The target is the 2Fe-2S ferredoxin-type domain of the anthranilate 1,2-dioxygenase electron transfer component from Acinetobacter baylyi. The site comprises an exposed strand, an acidic loop and a short helix, and the binder is a 126-residue nanobody.

Target sequence: HSVALNFADGKTFFIAVQEDELLLDAAVRQGINLPLDCREGVCGTCQGTCETGIYEQEYVDEDALSERDLAKRKMLACQTRVKSNAAFYFDHHS

Starting nanobody: QVQLVESGGGLVQAGGSLRLSCAVSGRVSNILVMGWFRQAPGKEREFVATIEWIDGSTLYADSVKGRFTISRDTAKNMVFLQMNSLKIEDTALYYCAVQLLIRKRSGRRPSPRAYWGQGTQVTVSS

Structure prediction before any mutation:
Amino acid sequence: HSVALNFADGKTFFIAVQEDELLLDAAVRQGINLPLDCREGVCGTCQGTCETGIYEQEYVDEDALSERDLAKRKMLACQTRVKSNAAFYFDHHS
Amino acid sequence: QVQLVESGGGLVQAGGSLRLSCAVSGRVSNILVMGWFRQAPGKEREFVATIEWIDGSTLYADSVKGRFTISRDTAKNMVFLQMNSLKIEDTALYYCAVQLLIRKRSGRRPSPRAYWGQGTQVTVSS
Repeated sequence: HSVALNFADGKTFFIAVQEDELLLDAAVRQGINLPLDCREGVCGTCQGTCETGIYEQEYVDEDALSERDLAKRKMLACQTRVKSNAAFYFDHHS
Repeated sequence: QVQLVESGGGLVQAGGSLRLSCAVSGRVSNILVMGWFRQAPGKEREFVATIEWIDGSTLYADSVKGRFTISRDTAKNMVFLQMNSLKIEDTALYYCAVQLLIRKRSGRRPSPRAYWGQGTQVTVSS
């Protein structure tokens, strides 16, 4: 899949993400710095918002993203597998 | 178990119109977004239009803006794509997709899951 990563500084990067690959792993192997800490879905540091497309997500702790956050399509890049071409916004500088 | 059924595809002359429908059935809860994607022969599947389920916000690919309109029926768990001013390059297999929050077990946290329909063919002739 082709995935756009949009950042708070207005920059956009396009990366290739395989269907069963975690979004964070794809970004790191392609040299894009995403915010990260635990990589286990518990800290919320790799949080972004899906703007376009659809995804599935592994376990995310309630303290990292509430059920309301999930309903607003907030996601953790370390737990997310993309299921279409997609765009995500990260409220961080690239 | 969740199933999506598309309908409304067919053969139409350039400049014509079609309306696609998609219904979600099965254990349907907490729809986040529904939409349409398409795949032309030899090309990657591309985004066409999505509608956010709760607030009705729509998003369109630039190639279809002003020609296609997505709408929803929240009571029936259906999404529609009105396609006007069709062009030959709109020829593709159109897929309905949904993102749901799914609880696998009672009391567990829901997780986002994606489901796809089998697709409905739209063919635009000159």

The effect of each mutation, like every structure here, is inferred from computation rather than measured. Numbering is sequential along each chain, not by an antibody scheme, and residues belong to the binder unless marked as the target's.

Initially, CDR3 makes most of the contacts. Gln99, Pro112, Arg113 and Ala114 line the target strand from Ile54 to Gln57, Arg109 reaches the acidic loop, and Arg103 pairs with target Glu67. CDR1 rests against target Ala71 and Arg73.

In step 1, modelling suggests that Val33 to Leu, Lys104 to Glu and Pro110 to Arg together enhance recognition of the target. Pro110 only rested against target Glu67. Arginine adds a positive charge and a backbone NH, forming salt bridges with target Glu62 and Glu67 and a backbone hydrogen bond with target Val60. Glu104 newly meets target Tyr59, Leu33 stays on target Arg73, and Glu52 and Asp55 now pair with target Lys72. The credit cannot be divided, and all three mutations enter the working design.

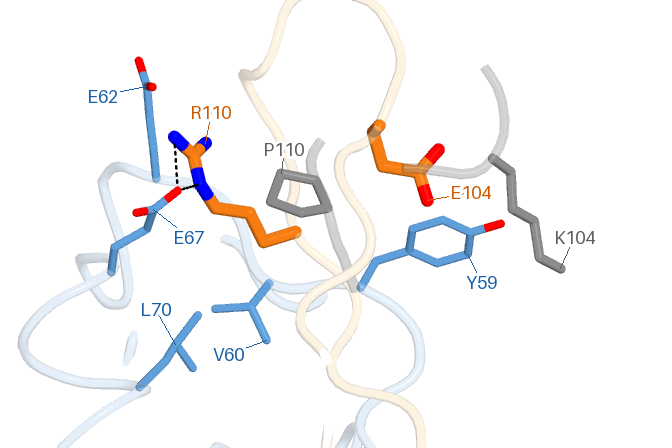
Pro110 to Arg and Lys104 to Glu near target Tyr59, Glu62 and Glu67, with the old binder overlaid on the new pose, old side chains gray, new ones orange and target residues blue. These views use one predicted model apiece and draw its polar contacts as dashes; the description keeps to bonds found in a majority of the models.

Step 2, Ala97 to Tyr with Ser111 to Thr, is predicted to fall far below the working design. Ala97 grazed target Ile54, and Ser111 hydrogen-bonded to the backbone of target Glu58. The variant cannot be placed reliably, so its contacts offer no explanation.

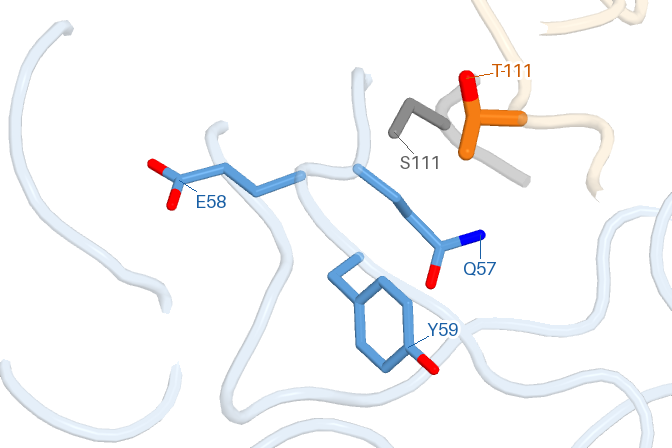
Ser111 to Thr beside target Gln57, Glu58 and Tyr59.

In step 3, the expectation is that Glu52 to Asp, Leu59 to Thr and Arg108 to Gly weaken binding. The shorter Asp52 lets go of target Lys72 and Arg73, and Thr59 scarcely reaches target Thr52. Gly108 gives up a salt bridge to target Asp61 and a backbone bond to target Glu62. Lost reach at any of these positions could be responsible.

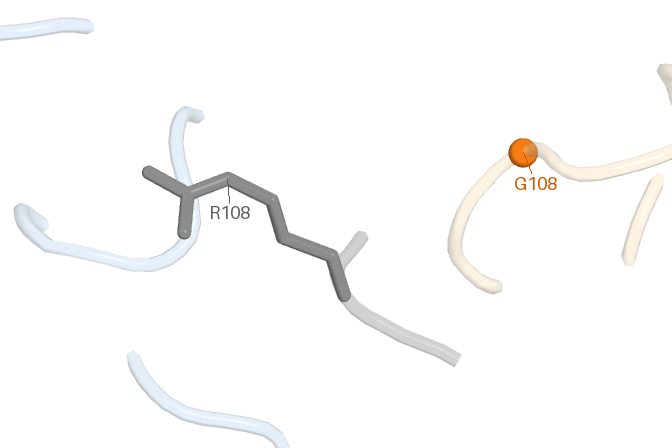
Arg108 to Gly, with the old binder overlaid on the new pose and no target residue near enough to draw.

Step 4, Gln99 to Tyr with Ser111 to Asn, gives a predicted loss in affinity. Tyrosine still lies against target Tyr55 but trades glutamine's hydrogen bond to that residue's backbone for one to target Gln57. Asn111 loses the bond to target Glu58. Both original side chains gripped the target backbone, which may be their value.

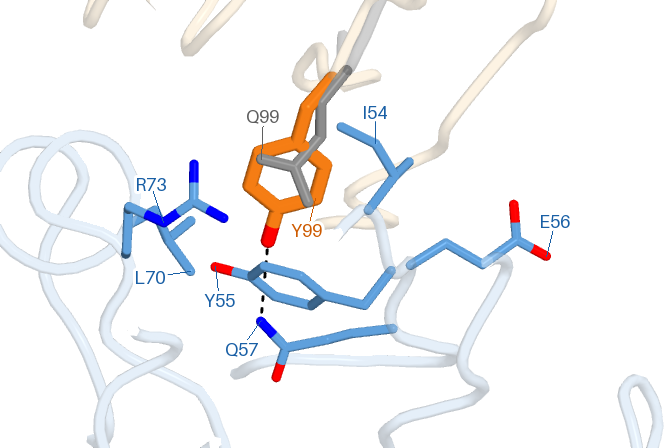
Gln99 to Tyr among target Tyr55, Gln57 and Arg73.

Modelling of step 5 suggests that Leu32 to Trp with Ser111 to Gly greatly hinders recognition. Tryptophan touches target Leu70 and Ala71, just as leucine did. Glycine lacks the hydroxyl that bonded to target Glu58 and may loosen CDR3, although the bulkier Trp32 could also be at fault.

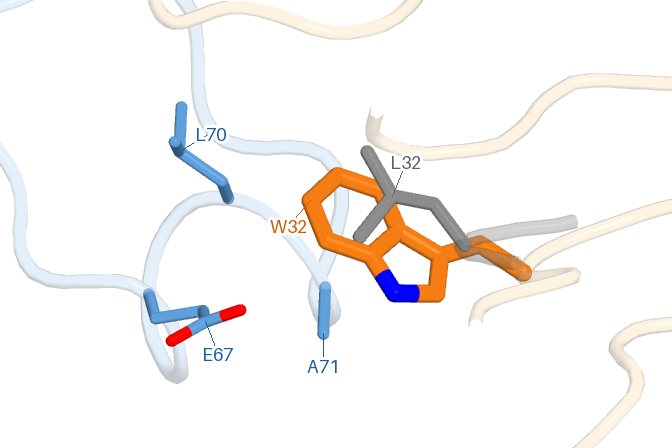
Leu32 to Trp beside target Glu67, Leu70 and Ala71.

In step 6, prediction places Arg108 to Tyr far below the working design. The salt bridge to target Asp61 and the backbone bond to target Glu62 disappear, and tyrosine finds no lasting partner. CDR2 also loses its salt bridges to target Lys72. This single mutation suggests that a long, positive side chain at the acidic loop steadies the wider interface.

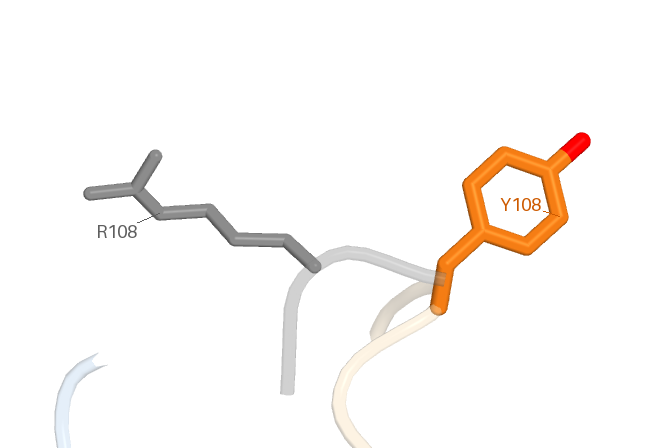
Arg108 to Tyr, with the old binder overlaid on the new pose and no target residue within drawing range.

In step 7, Arg108 to Asn with Arg113 to Tyr is expected to weaken binding greatly. The arginines formed salt bridges, the first with target Asp61 and the second with target Glu56 and Glu58. Removing two positive charges plausibly suits this acidic surface poorly, but no dependable pose emerges to confirm it.

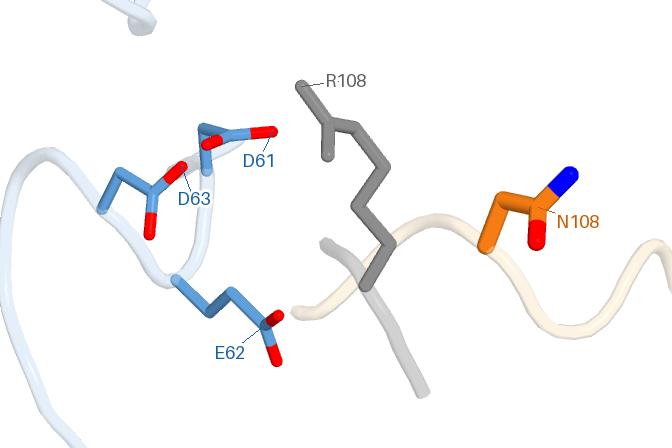
Arg108 to Asn, overlaid on the earlier design's pose, near target Asp61, Glu62 and Asp63.

Step 8, Val28 to Ile with Glu52 to Leu, gives a predicted gain in affinity. Position 28 has no stable contact before or after. Leu52 surrenders the salt bridge to target Lys72 but, unlike aspartate, remains against target Arg73, so packing may matter more here than charge. Binder Ile54 now touches target Ala71, and Arg108 adds a salt bridge to target Glu62. Both mutations are carried forward.

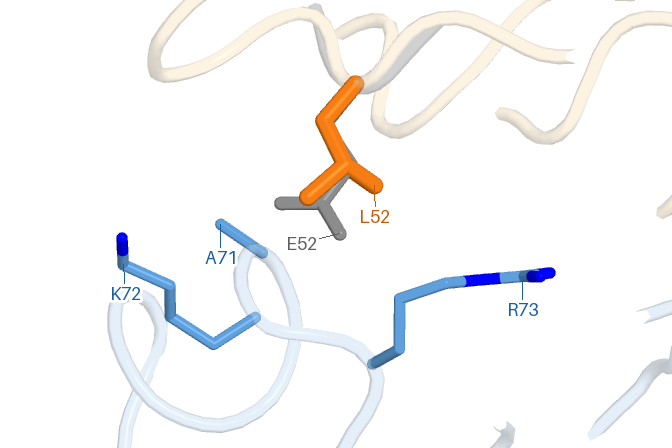
Glu52 to Leu beside target Ala71, Lys72 and Arg73.

In step 9, modelling suggests that Gln99 to Arg, Arg103 to Lys and Arg109 to Asn severely hinder recognition. Arg99 keeps the bond to the backbone of target Tyr55, and Lys103 keeps the salt bridge to target Glu67. Asn109 largely withdraws from target Tyr59, and Arg108 stops packing against target Glu62. These modest changes do not explain so large a drop.

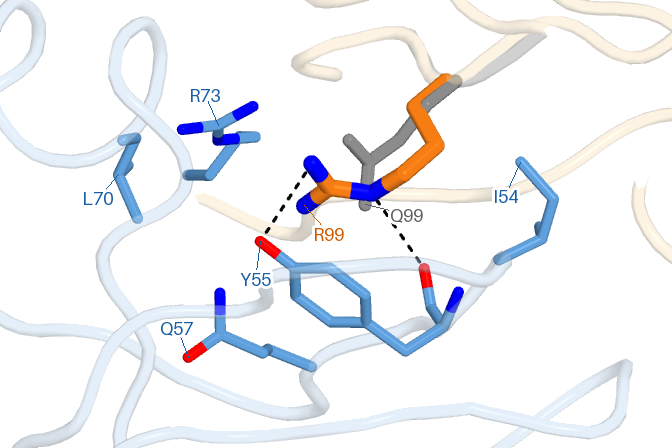
Gln99 to Arg among target Ile54, Tyr55 and Arg73.

Step 10, Ile54 to Pro, Asp55 to Met and Leu59 to Met, is computed to rank below the working design. Met59 adds target Glu51 to its contact with target Thr52. However, Pro54 leaves target Ala71 and Lys72, and Met55 cannot form aspartate's salt bridge to that lysine. The loosened hold on the helix probably outweighs the addition.

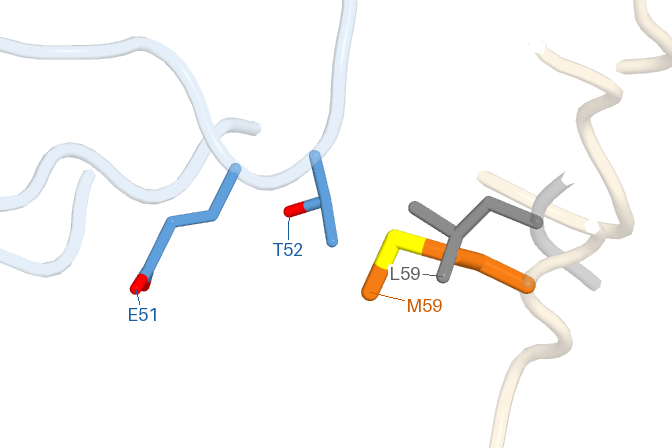
Leu59 to Met beside target Glu51 and Thr52.

In step 11, the expectation is that Leu101 to Tyr with Pro112 to Ser leaves binding about unchanged. Tyr101 gains a hydrogen bond to target Glu67 but leaves target Leu70, while Ser112 adds a bond to target Gln57. Arg110 loses its side-chain bonds to the acidic loop's backbone, so gains and losses may cancel. Neither mutation is kept.

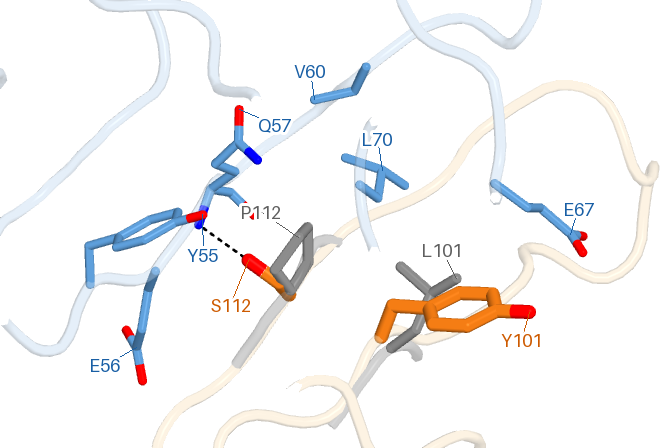
Pro112 to Ser and Leu101 to Tyr near target Gln57, Glu67 and Leu70.

Step 12, Gln99 to Trp, Arg109 to Gln and Arg113 to Tyr, gives a large predicted loss in affinity. The original residues engaged target Tyr55, Tyr59 and Glu56, respectively. Again two positive charges are removed and the pose becomes uncertain, leaving the cause unresolved.

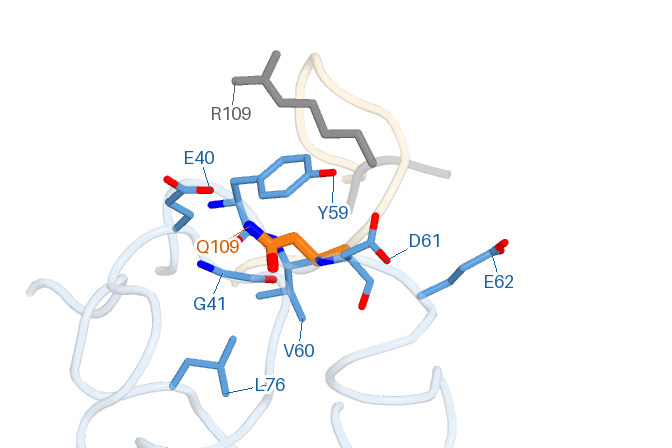
Arg109 to Gln, overlaid on the earlier design's pose, near target Tyr59, Val60 and Asp61.

Modelling of step 13 suggests that Arg103 to Lys with Arg110 to Ile hinders recognition. Arg110 hydrogen-bonded to the backbone of target Val60, Asp61 and Leu65. Isoleucine's side chain has no donors and simply leans on target Glu67 and Leu70. Lys103 also loses the salt bridge to target Glu67, so both mutations may contribute.

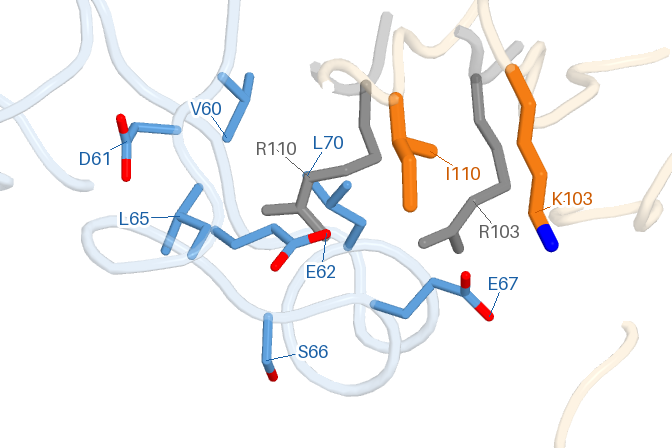
Arg110 to Ile and Arg103 to Lys near target Val60, Leu65 and Glu67.

In step 14, prediction places Pro112 to Ile above the working design. Isoleucine preserves the backbone pairing with target Gln57 and also reaches target Leu70, while Gln99 regains a hydrogen bond to target Arg73. The new hydrophobic contact plausibly outweighs the losses, which include Leu101's contact with that same leucine and Ser111's bond to target Glu58. Ile112 joins the working design.

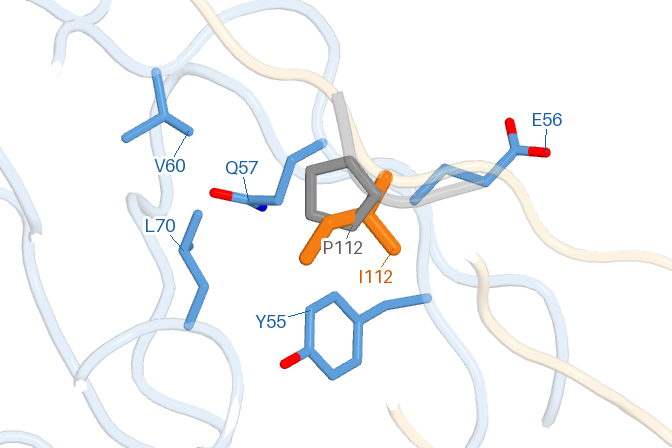
Pro112 to Ile among target Tyr55, Gln57 and Leu70.

In step 15, Glu104 to Tyr is expected to leave binding essentially unchanged. Either side chain rests against target Tyr59, which suggests that this contact needs no negative charge. Glu104 stays.

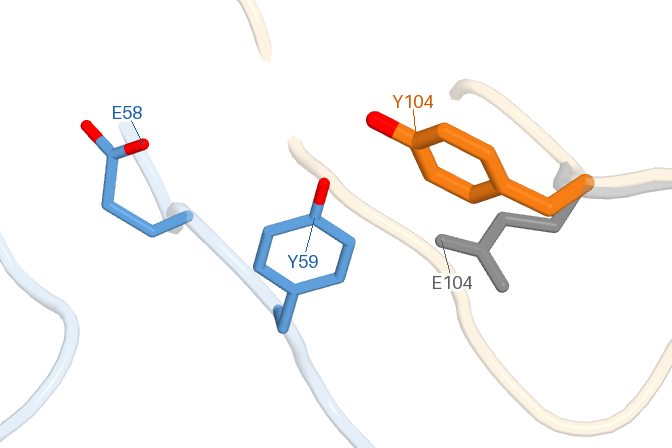
Glu104 to Tyr beside target Glu58 and Tyr59.

Step 16, Arg103 to Lys, Arg110 to Gln and Ile112 to Phe, gives a predicted loss in affinity. Lys103 retains the salt bridge to target Glu67. Gln110 keeps much of the backbone bonding but lacks the charge and the bond to target Asp61. Phe112 lies along the strand and abandons target Leu70. Either of these last two changes could account for the decline.

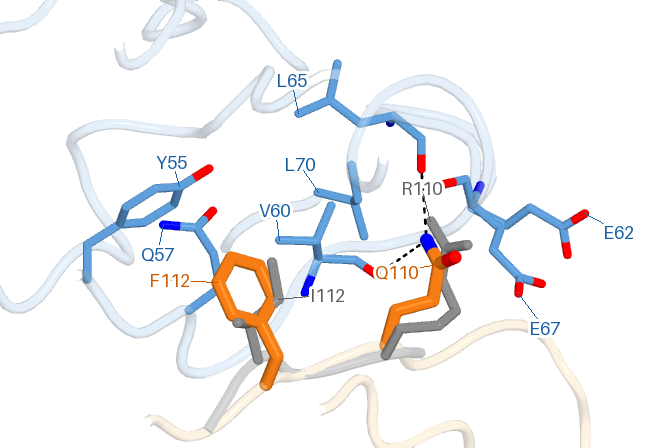
Arg110 to Gln and Ile112 to Phe near target Gln57, Val60 and Leu70.

In step 17, modelling suggests that Leu33 to Phe, Arg110 to Tyr and Ala114 to Asp hinder recognition. Phe33 adds contact with target Ile54, but Tyr110 loses arginine's side-chain bonds to the loop. Asp114 forfeits alanine's backbone bond to target Glu56 and sets a negative charge beside it, which is probably repulsive.

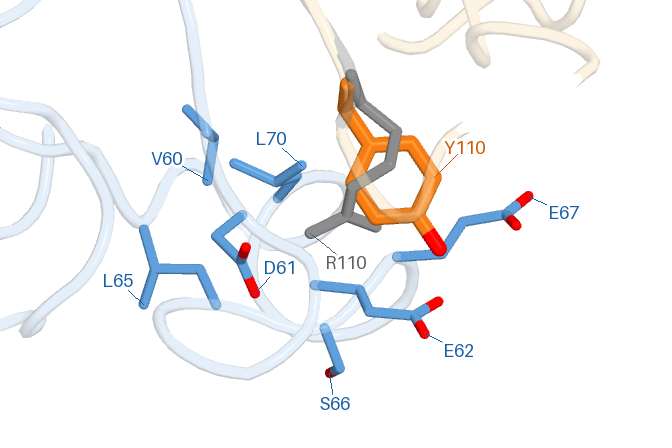
Arg110 to Tyr among target Val60, Glu62, Glu67 and Leu70.

Step 18, Asp55 to His, is computed to be about level with the working design. The salt bridge to target Lys72 disappears, as does binder Ile54's packing on the helix. These CDR2 contacts thus appear dispensable, and their loss alone may not explain step 10 after all. Asp55 is retained.

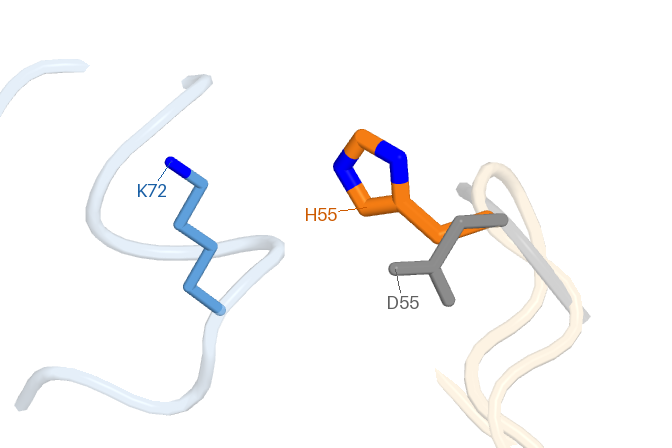
Asp55 to His near target Lys72.

In step 19, the expectation is that Ala97 to Tyr, Arg103 to Tyr and Arg110 to Lys weaken binding. Tyr97 touches target Ile54 as alanine did, and Tyr103 replaces the salt bridge to target Glu67 with a hydrogen bond. Lys110 pairs with target Glu62 but loses the side-chain bonds to target Val60 and Asp61. Its single amine seems unable to span the loop as arginine's broad guanidinium group does.

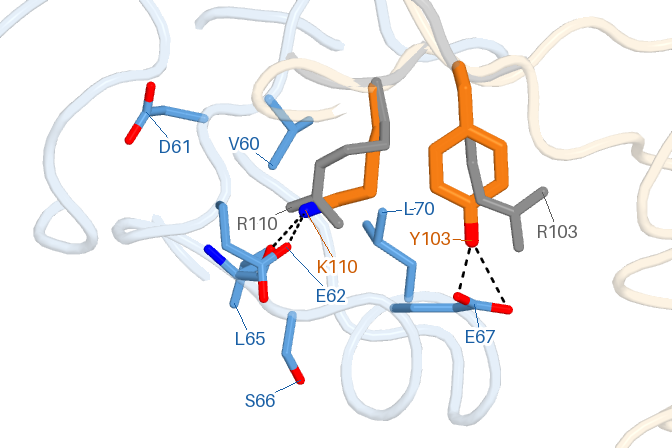
Arg110 to Lys and Arg103 to Tyr near target Glu62, Leu65 and Glu67.

The best design is the one reached in step 14, predicted to be far better than the start. It carries Val28 to Ile, Val33 to Leu, Glu52 to Leu, Lys104 to Glu, Pro110 to Arg and Pro112 to Ile.

Final sequence: QVQLVESGGGLVQAGGSLRLSCAVSGRISNILLMGWFRQAPGKEREFVATILWIDGSTLYADSVKGRFTISRDTAKNMVFLQMNSLKIEDTALYYCAVQLLIRERSGRRRSIRAYWGQGTQVTVSS

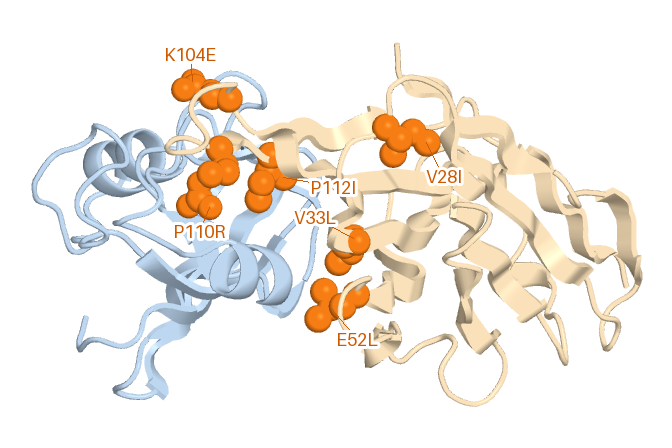
The final complex, with the target pale blue, the binder pale orange and side chains that differ from the start as orange spheres.

The predictions favor a binder whose CDR3 brings positive charge to the acidic surface and hydrogen-bonds to exposed target backbone. Arginine is preferred at 108 for target Asp61, Glu62 and Asp63, at 110 for the loop backbone, and at 103 for target Glu67. Along the strand, they favor Gln99, a small neutral residue at 114, and an aliphatic residue at 112 that reaches target Leu70. The evidence is most direct at 108 and 112, where single mutations isolate the effect. Around this core, Leu33 and Leu52 rest on target Arg73, and framework Phe37 and Trp116 cover target Ile54 and Ser84, while positions 55 and 104 tolerate some change.

The predictions disfavor stripping arginines from CDR3 or placing an acid beside target Glu56. Variants that enlarge Gln99 or replace Ser111 also fare worse, although always in company with other mutations.